Nanobody designs against a DUF2007 domain-containing protein

The target was a DUF2007 domain-containing protein from Eubacteriales.

Target sequence: MTQYCNRCCLPFDGECCPVCGRKNAKQIGPNDLCFLTEKEQLWSGMLADVLNQQKIPFVQKNVFGAGMAMKIGLMNERIRFYVFYGHLAEAKMIVDELFSPLSEE

Starting nanobody, numbered sequentially like the target: QVQLVESGGGLVRPGGSLRLSCAASGSGIVPVIMGWYRQAPGKQRELVARINFALDTEYADSVKGRFTISRDNAKNAVYLQMNSLKPEDTAVYYCNARLLGQPGVQYWGQGTQVTVSS

Modelled complex:
Amino acid sequence: MTQYCNRCCLPFDGECCPVCGRKNAKQIGPNDLCFLTEKEQLWSGMLADVLNQQKIPFVQKNVFGAGMAMKIGLMNERIRFYVFYGHLAEAKMIVDELFSPLSEE
Amino acid sequence: QVQLVESGGGLVRPGGSLRLSCAASGSGIVPVIMGWYRQAPGKQRELVARINFALDTEYADSVKGRFTISRDNAKNAVYLQMNSLKPEDTAVYYCNARLLGQPGVQYWGQGTQVTVSS
């Protein structure tokens, strides 16, 4: 049974979330929001456009907060993408294809 | 139906420049890798340059420093700026694309002739 960690926004198997170690009894459902990927700000607009074109709803969140990180690393800001579980497999395939290394032929 | 439409080929003297353009057309398509290949008479088609969605690039050794590939994701287009052209660059240049959701499938343009001659 695949479970859901609401703190890390992750589906997982087993007793504990592999990221935070919390035990959850909640089984994952299609409307649970799941972490998809984290990209630099340069790529966030391009990925967002593709997800919109593919009709996949998503949420973006900044990794860095407003304080010290904003003053130092604005050009290095990273954006986390989240999608509903019902779309996660499809969204992962899209990200994998878009950012595949050029060694593929 | 997916089509790659090339333009920009022609005749140029050695040392000259050309800019090739290719646009991918079709409903709901997202090019993930686009590139340029070339084929001279009697030779096999060879990679010239390619670029992925993240703008990582790969060039044939024979063109490094002279050719620059770029893309416009909003237009589904890829460009090849060819500088310092040499007679050995003479070939038919083909646009190539791989699309999102179609693993193992490559699309080819019809080719555009580039001739470098005195």

All structures and binding effects described here were computed rather than measured.

The L55->M and L100->F variant was predicted to bind far worse than the starting nanobody, the initial incumbent. L55 in CDR2 had rested on target W43, and L100 in CDR3 against target Q54, I94 and E97. The variant had no reliable pose. An aromatic ring may have been too bulky at 100, but the two mutations could not be separated.

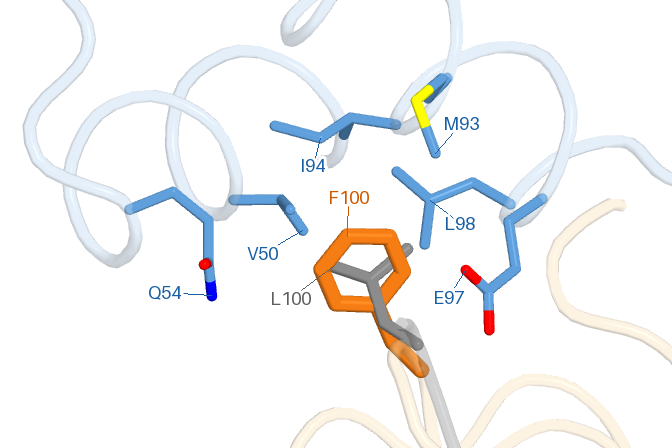
L100->F near target Q54, I94 and E97, with the old side chain gray, the new one orange and target residues blue. Each close-up shows one of several predicted models, with close polar atoms joined by dashes; the description keeps to bonds found in a majority of the models.

I29->V in CDR1 was a probable wash for binding. Either side chain only grazed target Q53, so removing one carbon changed little locally. Binder L55 and framework N73 lost their packing on target W43 and M46, which suggested those contacts were dispensable. The starting nanobody remained the incumbent.

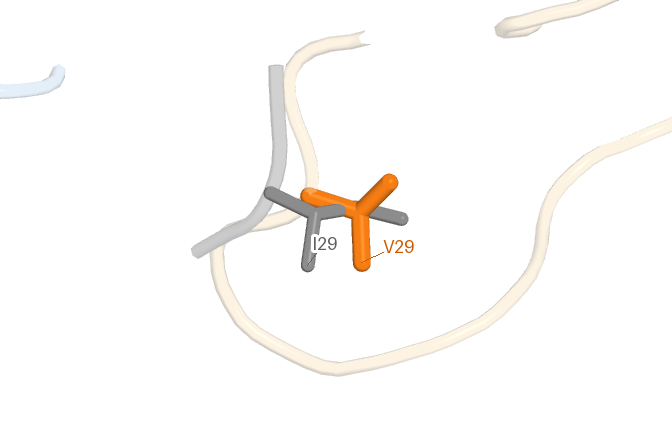
I29->V, with no target residue close enough to draw.

In terms of predicted binding, N52->L was a large step backward. This CDR2 asparagine had hydrogen-bonded to the backbone of target S100 while lying against target L102. Leucine is similar in size but has no side-chain amide, and the design yielded no dependable pose. The position probably needed its polar bond, and N52 stayed.

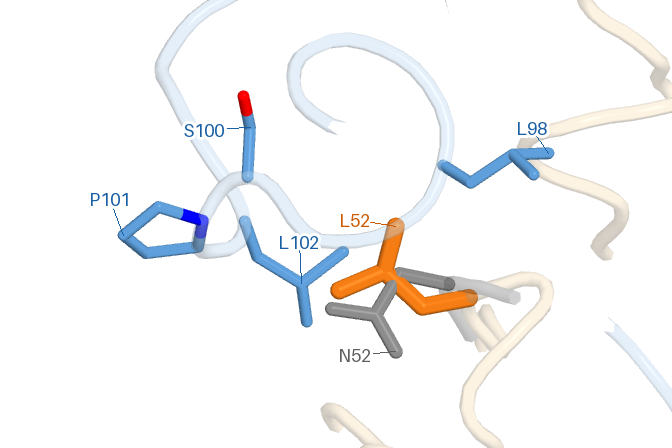
N52->L beside target S100, P101 and L102.

Per the model, F53->M with L100->W severely impaired recognition of the target. F53 in CDR2 had sat among target M46, V50, L98 and F99, a hydrophobic patch well suited to a flat ring. This design traded that ring for a flexible chain and enlarged L100 beside target I94. Either change could have spoiled the fit, and the complex could not be modelled with confidence.

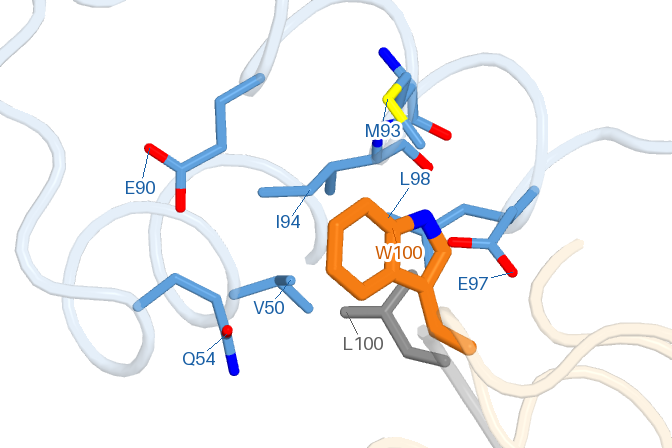
L100->W, overlaid on the earlier pose, near target Q54, I94, E97 and L98.

After A54->P and G101->K, predicted binding improved. Proline kept alanine's packing on target W43 and F99 and may have stiffened CDR2. In CDR3, lysine retained glycine's backbone hydrogen bond to target E97 and added a salt bridge to target E90, a hydrogen bond to target Q54, and packing on target E90 and I94. Its long, positively tipped chain suited this partly hydrophobic, acidic surface. The backbone of binder I29 also gained a hydrogen bond to target Q53. Neither mutation was tested alone, and both entered the new incumbent.

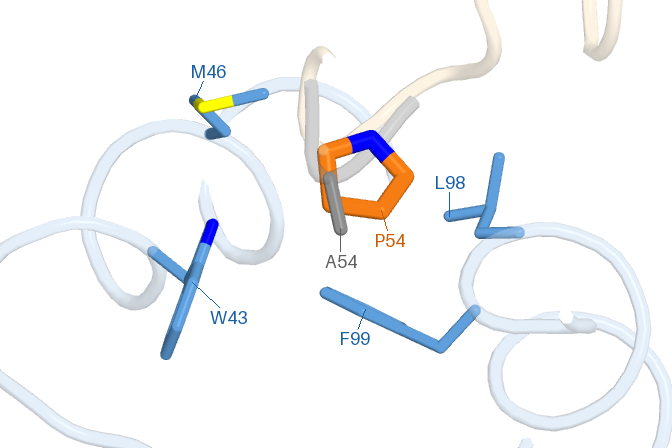
A54->P next to target W43, M46, L98 and F99.

Relative to that incumbent, L100->K made the predicted interaction much weaker. Leucine had been nestled against target Q54, I94, E97 and L98, and lysine gave no trustworthy pose. Although target E97 offered an opposite charge nearby, the site apparently needed a nonpolar side chain against its hydrophobic residues.

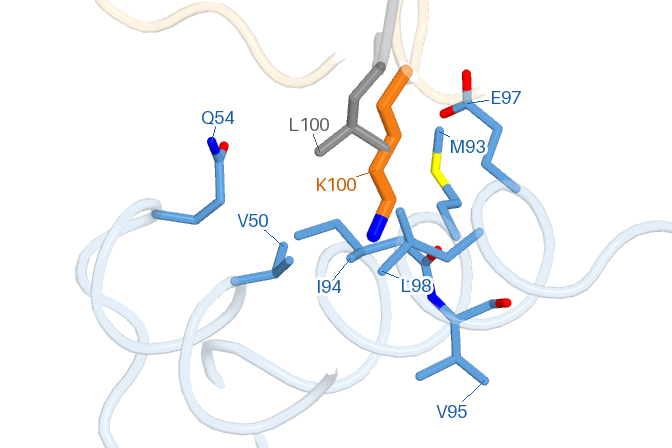
L100->K, overlaid on the earlier pose, among target Q54, I94, E97 and L98.

The P54->F and R98->N variant fell far short of the incumbent in predicted binding. Phenylalanine reached target M46 and L98 as well as W43 and F99, but binder F53 lost contact with target F99, and binder N52 lost its bond to target S100. In CDR3, asparagine gave up the salt bridge from R98 to target E105. The larger ring may have displaced its neighbours, though the missing charge could also have explained the drop.

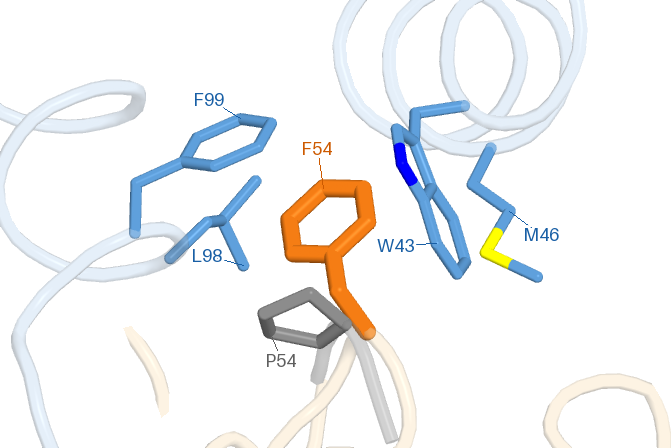
P54->F against target W43, M46, L98 and F99.

I33->A with L100->I was a probable major impairment to binding. Alanine shortened a CDR1 side chain that had leaned on target L102. Isoleucine preserved the size and hydrophobicity of L100 but moved its branch closer to the backbone, which may have fitted poorly against target I94 and L98. With no credible pose and two mutations, the cause stayed uncertain.

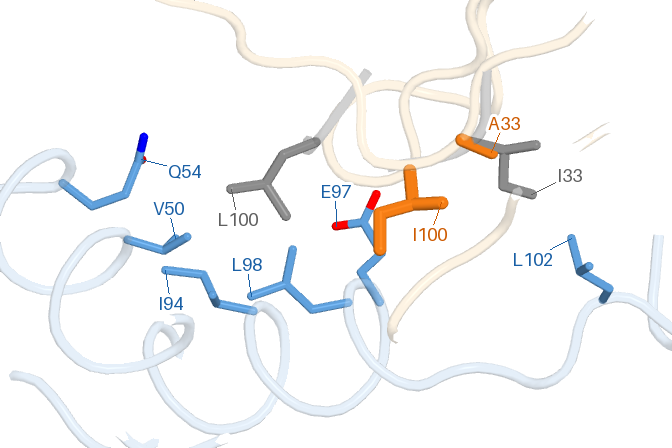
L100->I and I33->A, overlaid on the earlier pose, with target I94, E97, L98 and L102.

For predicted binding, R50->D, D56->W and K101->M together were a severe setback, and no reliable pose emerged. R50 in CDR2 had bonded to the backbone of target L102 and paired with target E105, so aspartate put a negative charge where a positive one had fitted. Methionine could not reproduce the salt bridge from K101 to target E90. Tryptophan added bulk where D56, also in CDR2, had only brushed target L102. Any of these could have contributed.

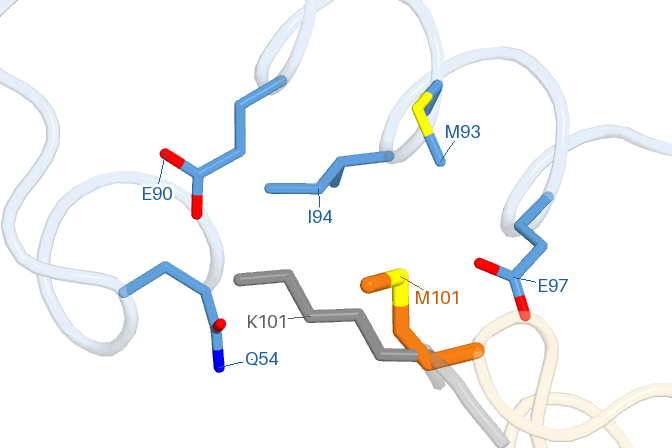
K101->M, overlaid on the earlier pose, near target Q54, E90, I94 and E97.

According to the model, I29->F, T57->S and R98->P greatly impaired recognition, leaving the binding pose unresolved. I29 had bonded to target Q53 through its backbone, and T57 in CDR2 had scarcely met target L102. Proline removed the charge that paired R98 with target E105 and may also have distorted the base of CDR3. That made it a plausible but unproven cause.

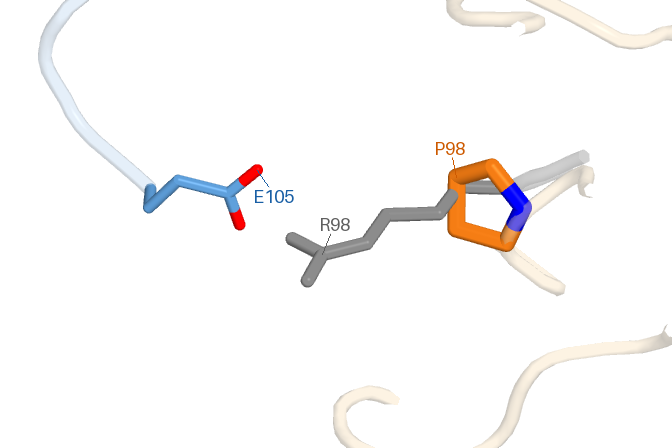
R98->P, overlaid on the earlier pose, beside target E105.

Following D56->E, computed binding improved. Aspartate had barely reached target L102, whereas glutamate packed against it and hydrogen-bonded to its backbone. The charge was unchanged, so the extra methylene probably supplied the reach needed to engage this stretch near the target's C-terminus. E56 joined P54 and K101 in the incumbent.

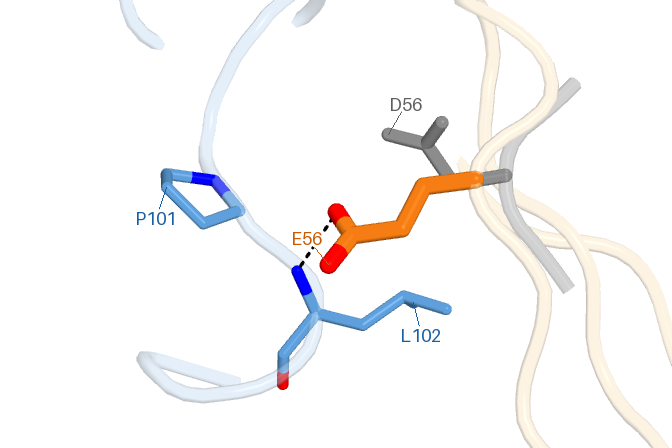
D56->E beside target P101 and L102.

Compared with the incumbent, V30->I and L99->F made the predicted interaction neither stronger nor weaker. In CDR1, isoleucine extended valine's contact with target V50 to target Q53 and Q54. In CDR3, phenylalanine skimmed target E97 just as leucine had. Both positions appeared to have room for larger hydrophobic side chains, but the pair brought no net benefit and was not kept.

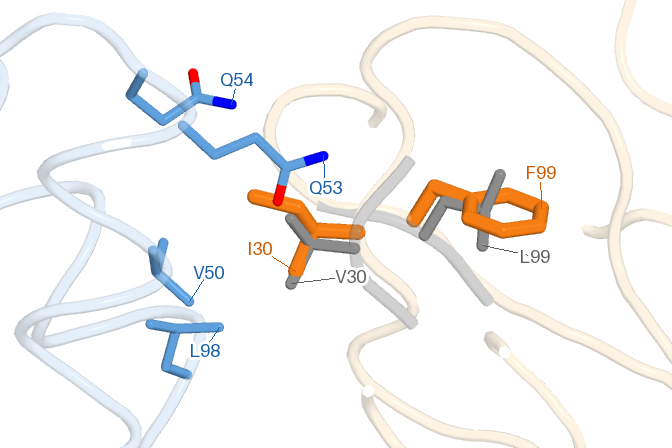
V30->I and L99->F near target V50, Q53, Q54 and L98.

The I33->S, L55->G and V105->Q variant outperformed the incumbent in predicted binding. Serine exchanged isoleucine's packing on target L102 and E105 for a hydrogen bond to E105, a natural partner for a hydroxyl. Binder R50 regained a salt bridge to that glutamate, and binder K101 added packing on target M93. Binder positions 55 and 105, the latter in CDR3, had no persistent target contact before or after. Serine offered the most direct explanation, although glycine could have helped CDR2 turn. All three mutations were carried forward.

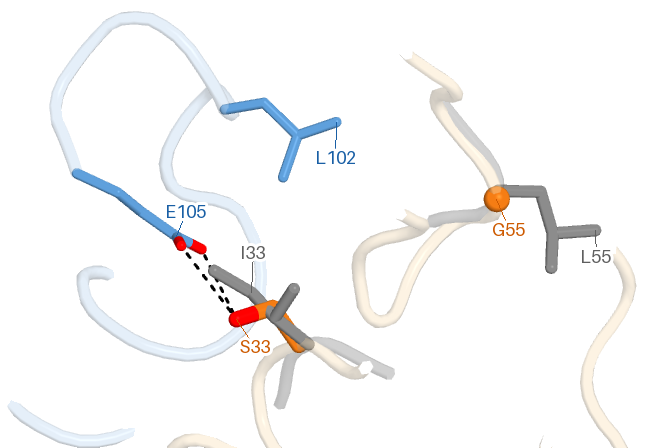
I33->S and L55->G with target L102 and E105.

F53->L with R98->Y was a probable large loss of binding, and the variant could not be placed reliably on the target. Leucine offered less surface than phenylalanine to target M46, V50, L98 and F99, while tyrosine lacked the charge that had paired R98 with target E105. Both positions had featured in earlier heavy losses, but neither was changed alone.

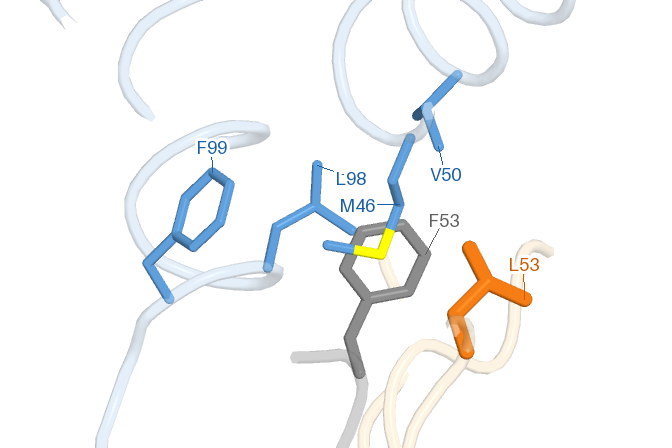
F53->L facing target M46, V50, L98 and F99.

In predicted binding, S33->E, P54->I and K101->G were a long step back from the incumbent. Glutamate touched target L102 but replaced serine's hydrogen bond with a like charge close to target E105. Glycine kept only the backbone bond to target E97, losing lysine's salt bridge and other side-chain contacts. Isoleucine still lay on target W43 and F99, yet binder F53 lost target F99, as it had with phenylalanine at 54. Repulsion, lost contacts and crowding may all have played a part.

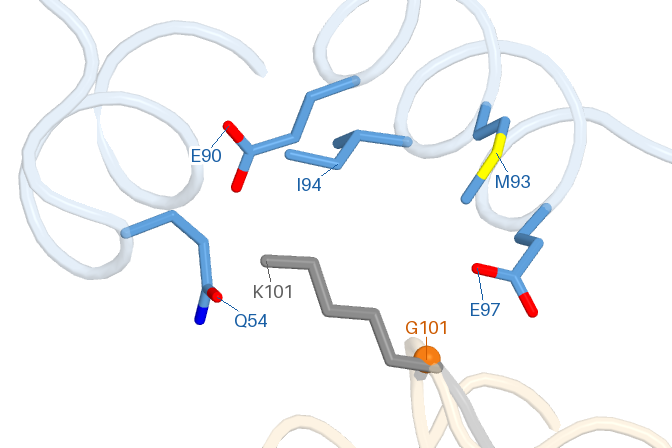
K101->G near target Q54, E90, M93, I94 and E97.

The model indicated that V30->Q, N52->T and F53->M sharply impaired recognition, with no convincing pose. Glutamine brought a polar group to the contact with target V50. Threonine, shorter than asparagine, may not have reached the backbone of target S100, and methionine again removed the ring from the hydrophobic patch. Their separate costs were unknown.

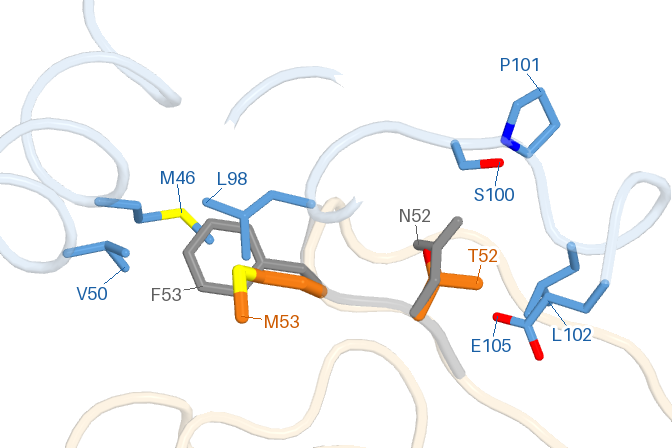
F53->M and N52->T, overlaid on the earlier pose, with target M46, V50, L98, S100 and L102.

After R50->I, L99->K and Q102->E, predicted binding deteriorated greatly and the pose became uncertain. Isoleucine could form neither arginine's bond to the backbone of target L102 nor its salt bridge to target E105. The CDR3 residues L99 and Q102 had been only marginally in touch with target E97. Losing R50 seemed the likeliest cause, though new charges near that glutamate could also have mattered.

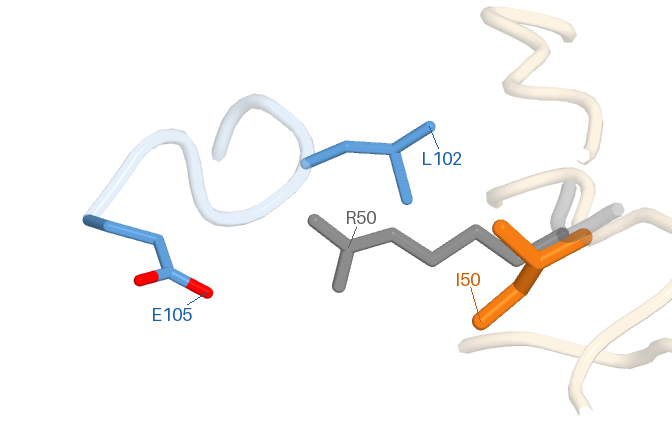
R50->I beside target L102 and E105.

The best design carried I33->S, A54->P, L55->G, D56->E, G101->K and V105->Q. Its interface was modelled with confidence, and it was predicted to bind far better than the starting nanobody.

Final sequence: QVQLVESGGGLVRPGGSLRLSCAASGSGIVPVSMGWYRQAPGKQRELVARINFPGETEYADSVKGRFTISRDNAKNAVYLQMNSLKPEDTAVYYCNARLLKQPGQQYWGQGTQVTVSS

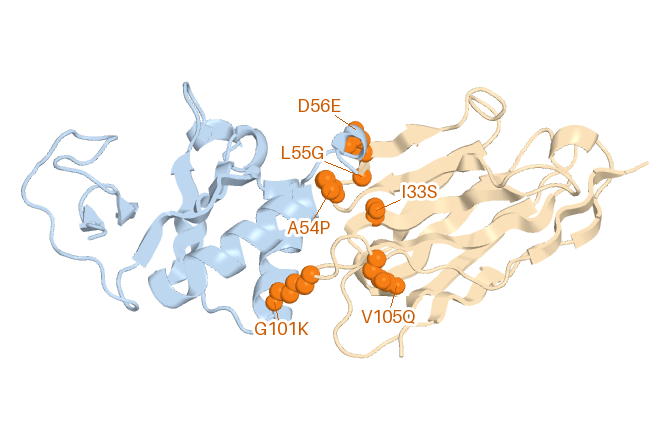
The final complex, with the target pale blue, the binder pale orange and the changed side chains as orange spheres.

On the target's helices, the predictions favored well-fitted hydrophobic side chains. These were phenylalanine at binder 53 against target M46, V50, L98 and F99, a compact residue such as proline at 54 against target W43, and leucine at 100 against target I94 and L98. Binder V30 and V32 extended this packing. Around it, the predictions favored polar groups with the right reach and charge: binder N52 and E56 for the backbone of target S100 and L102, binder S33, R50 and R98 for target E105, and binder K101 for target E90 and Q54.

The clearest things to avoid, each predicted to be very costly on its own, were leucine at binder 52 and lysine at 100. Designs that otherwise replaced L100, removed F53, R50, R98 or K101, enlarged P54, or put an acid at 33 also fared badly in the predictions, though always with other mutations present. Binder positions 29, 30 and 99 appeared to tolerate modest hydrophobic swaps, and 55 needed no side chain.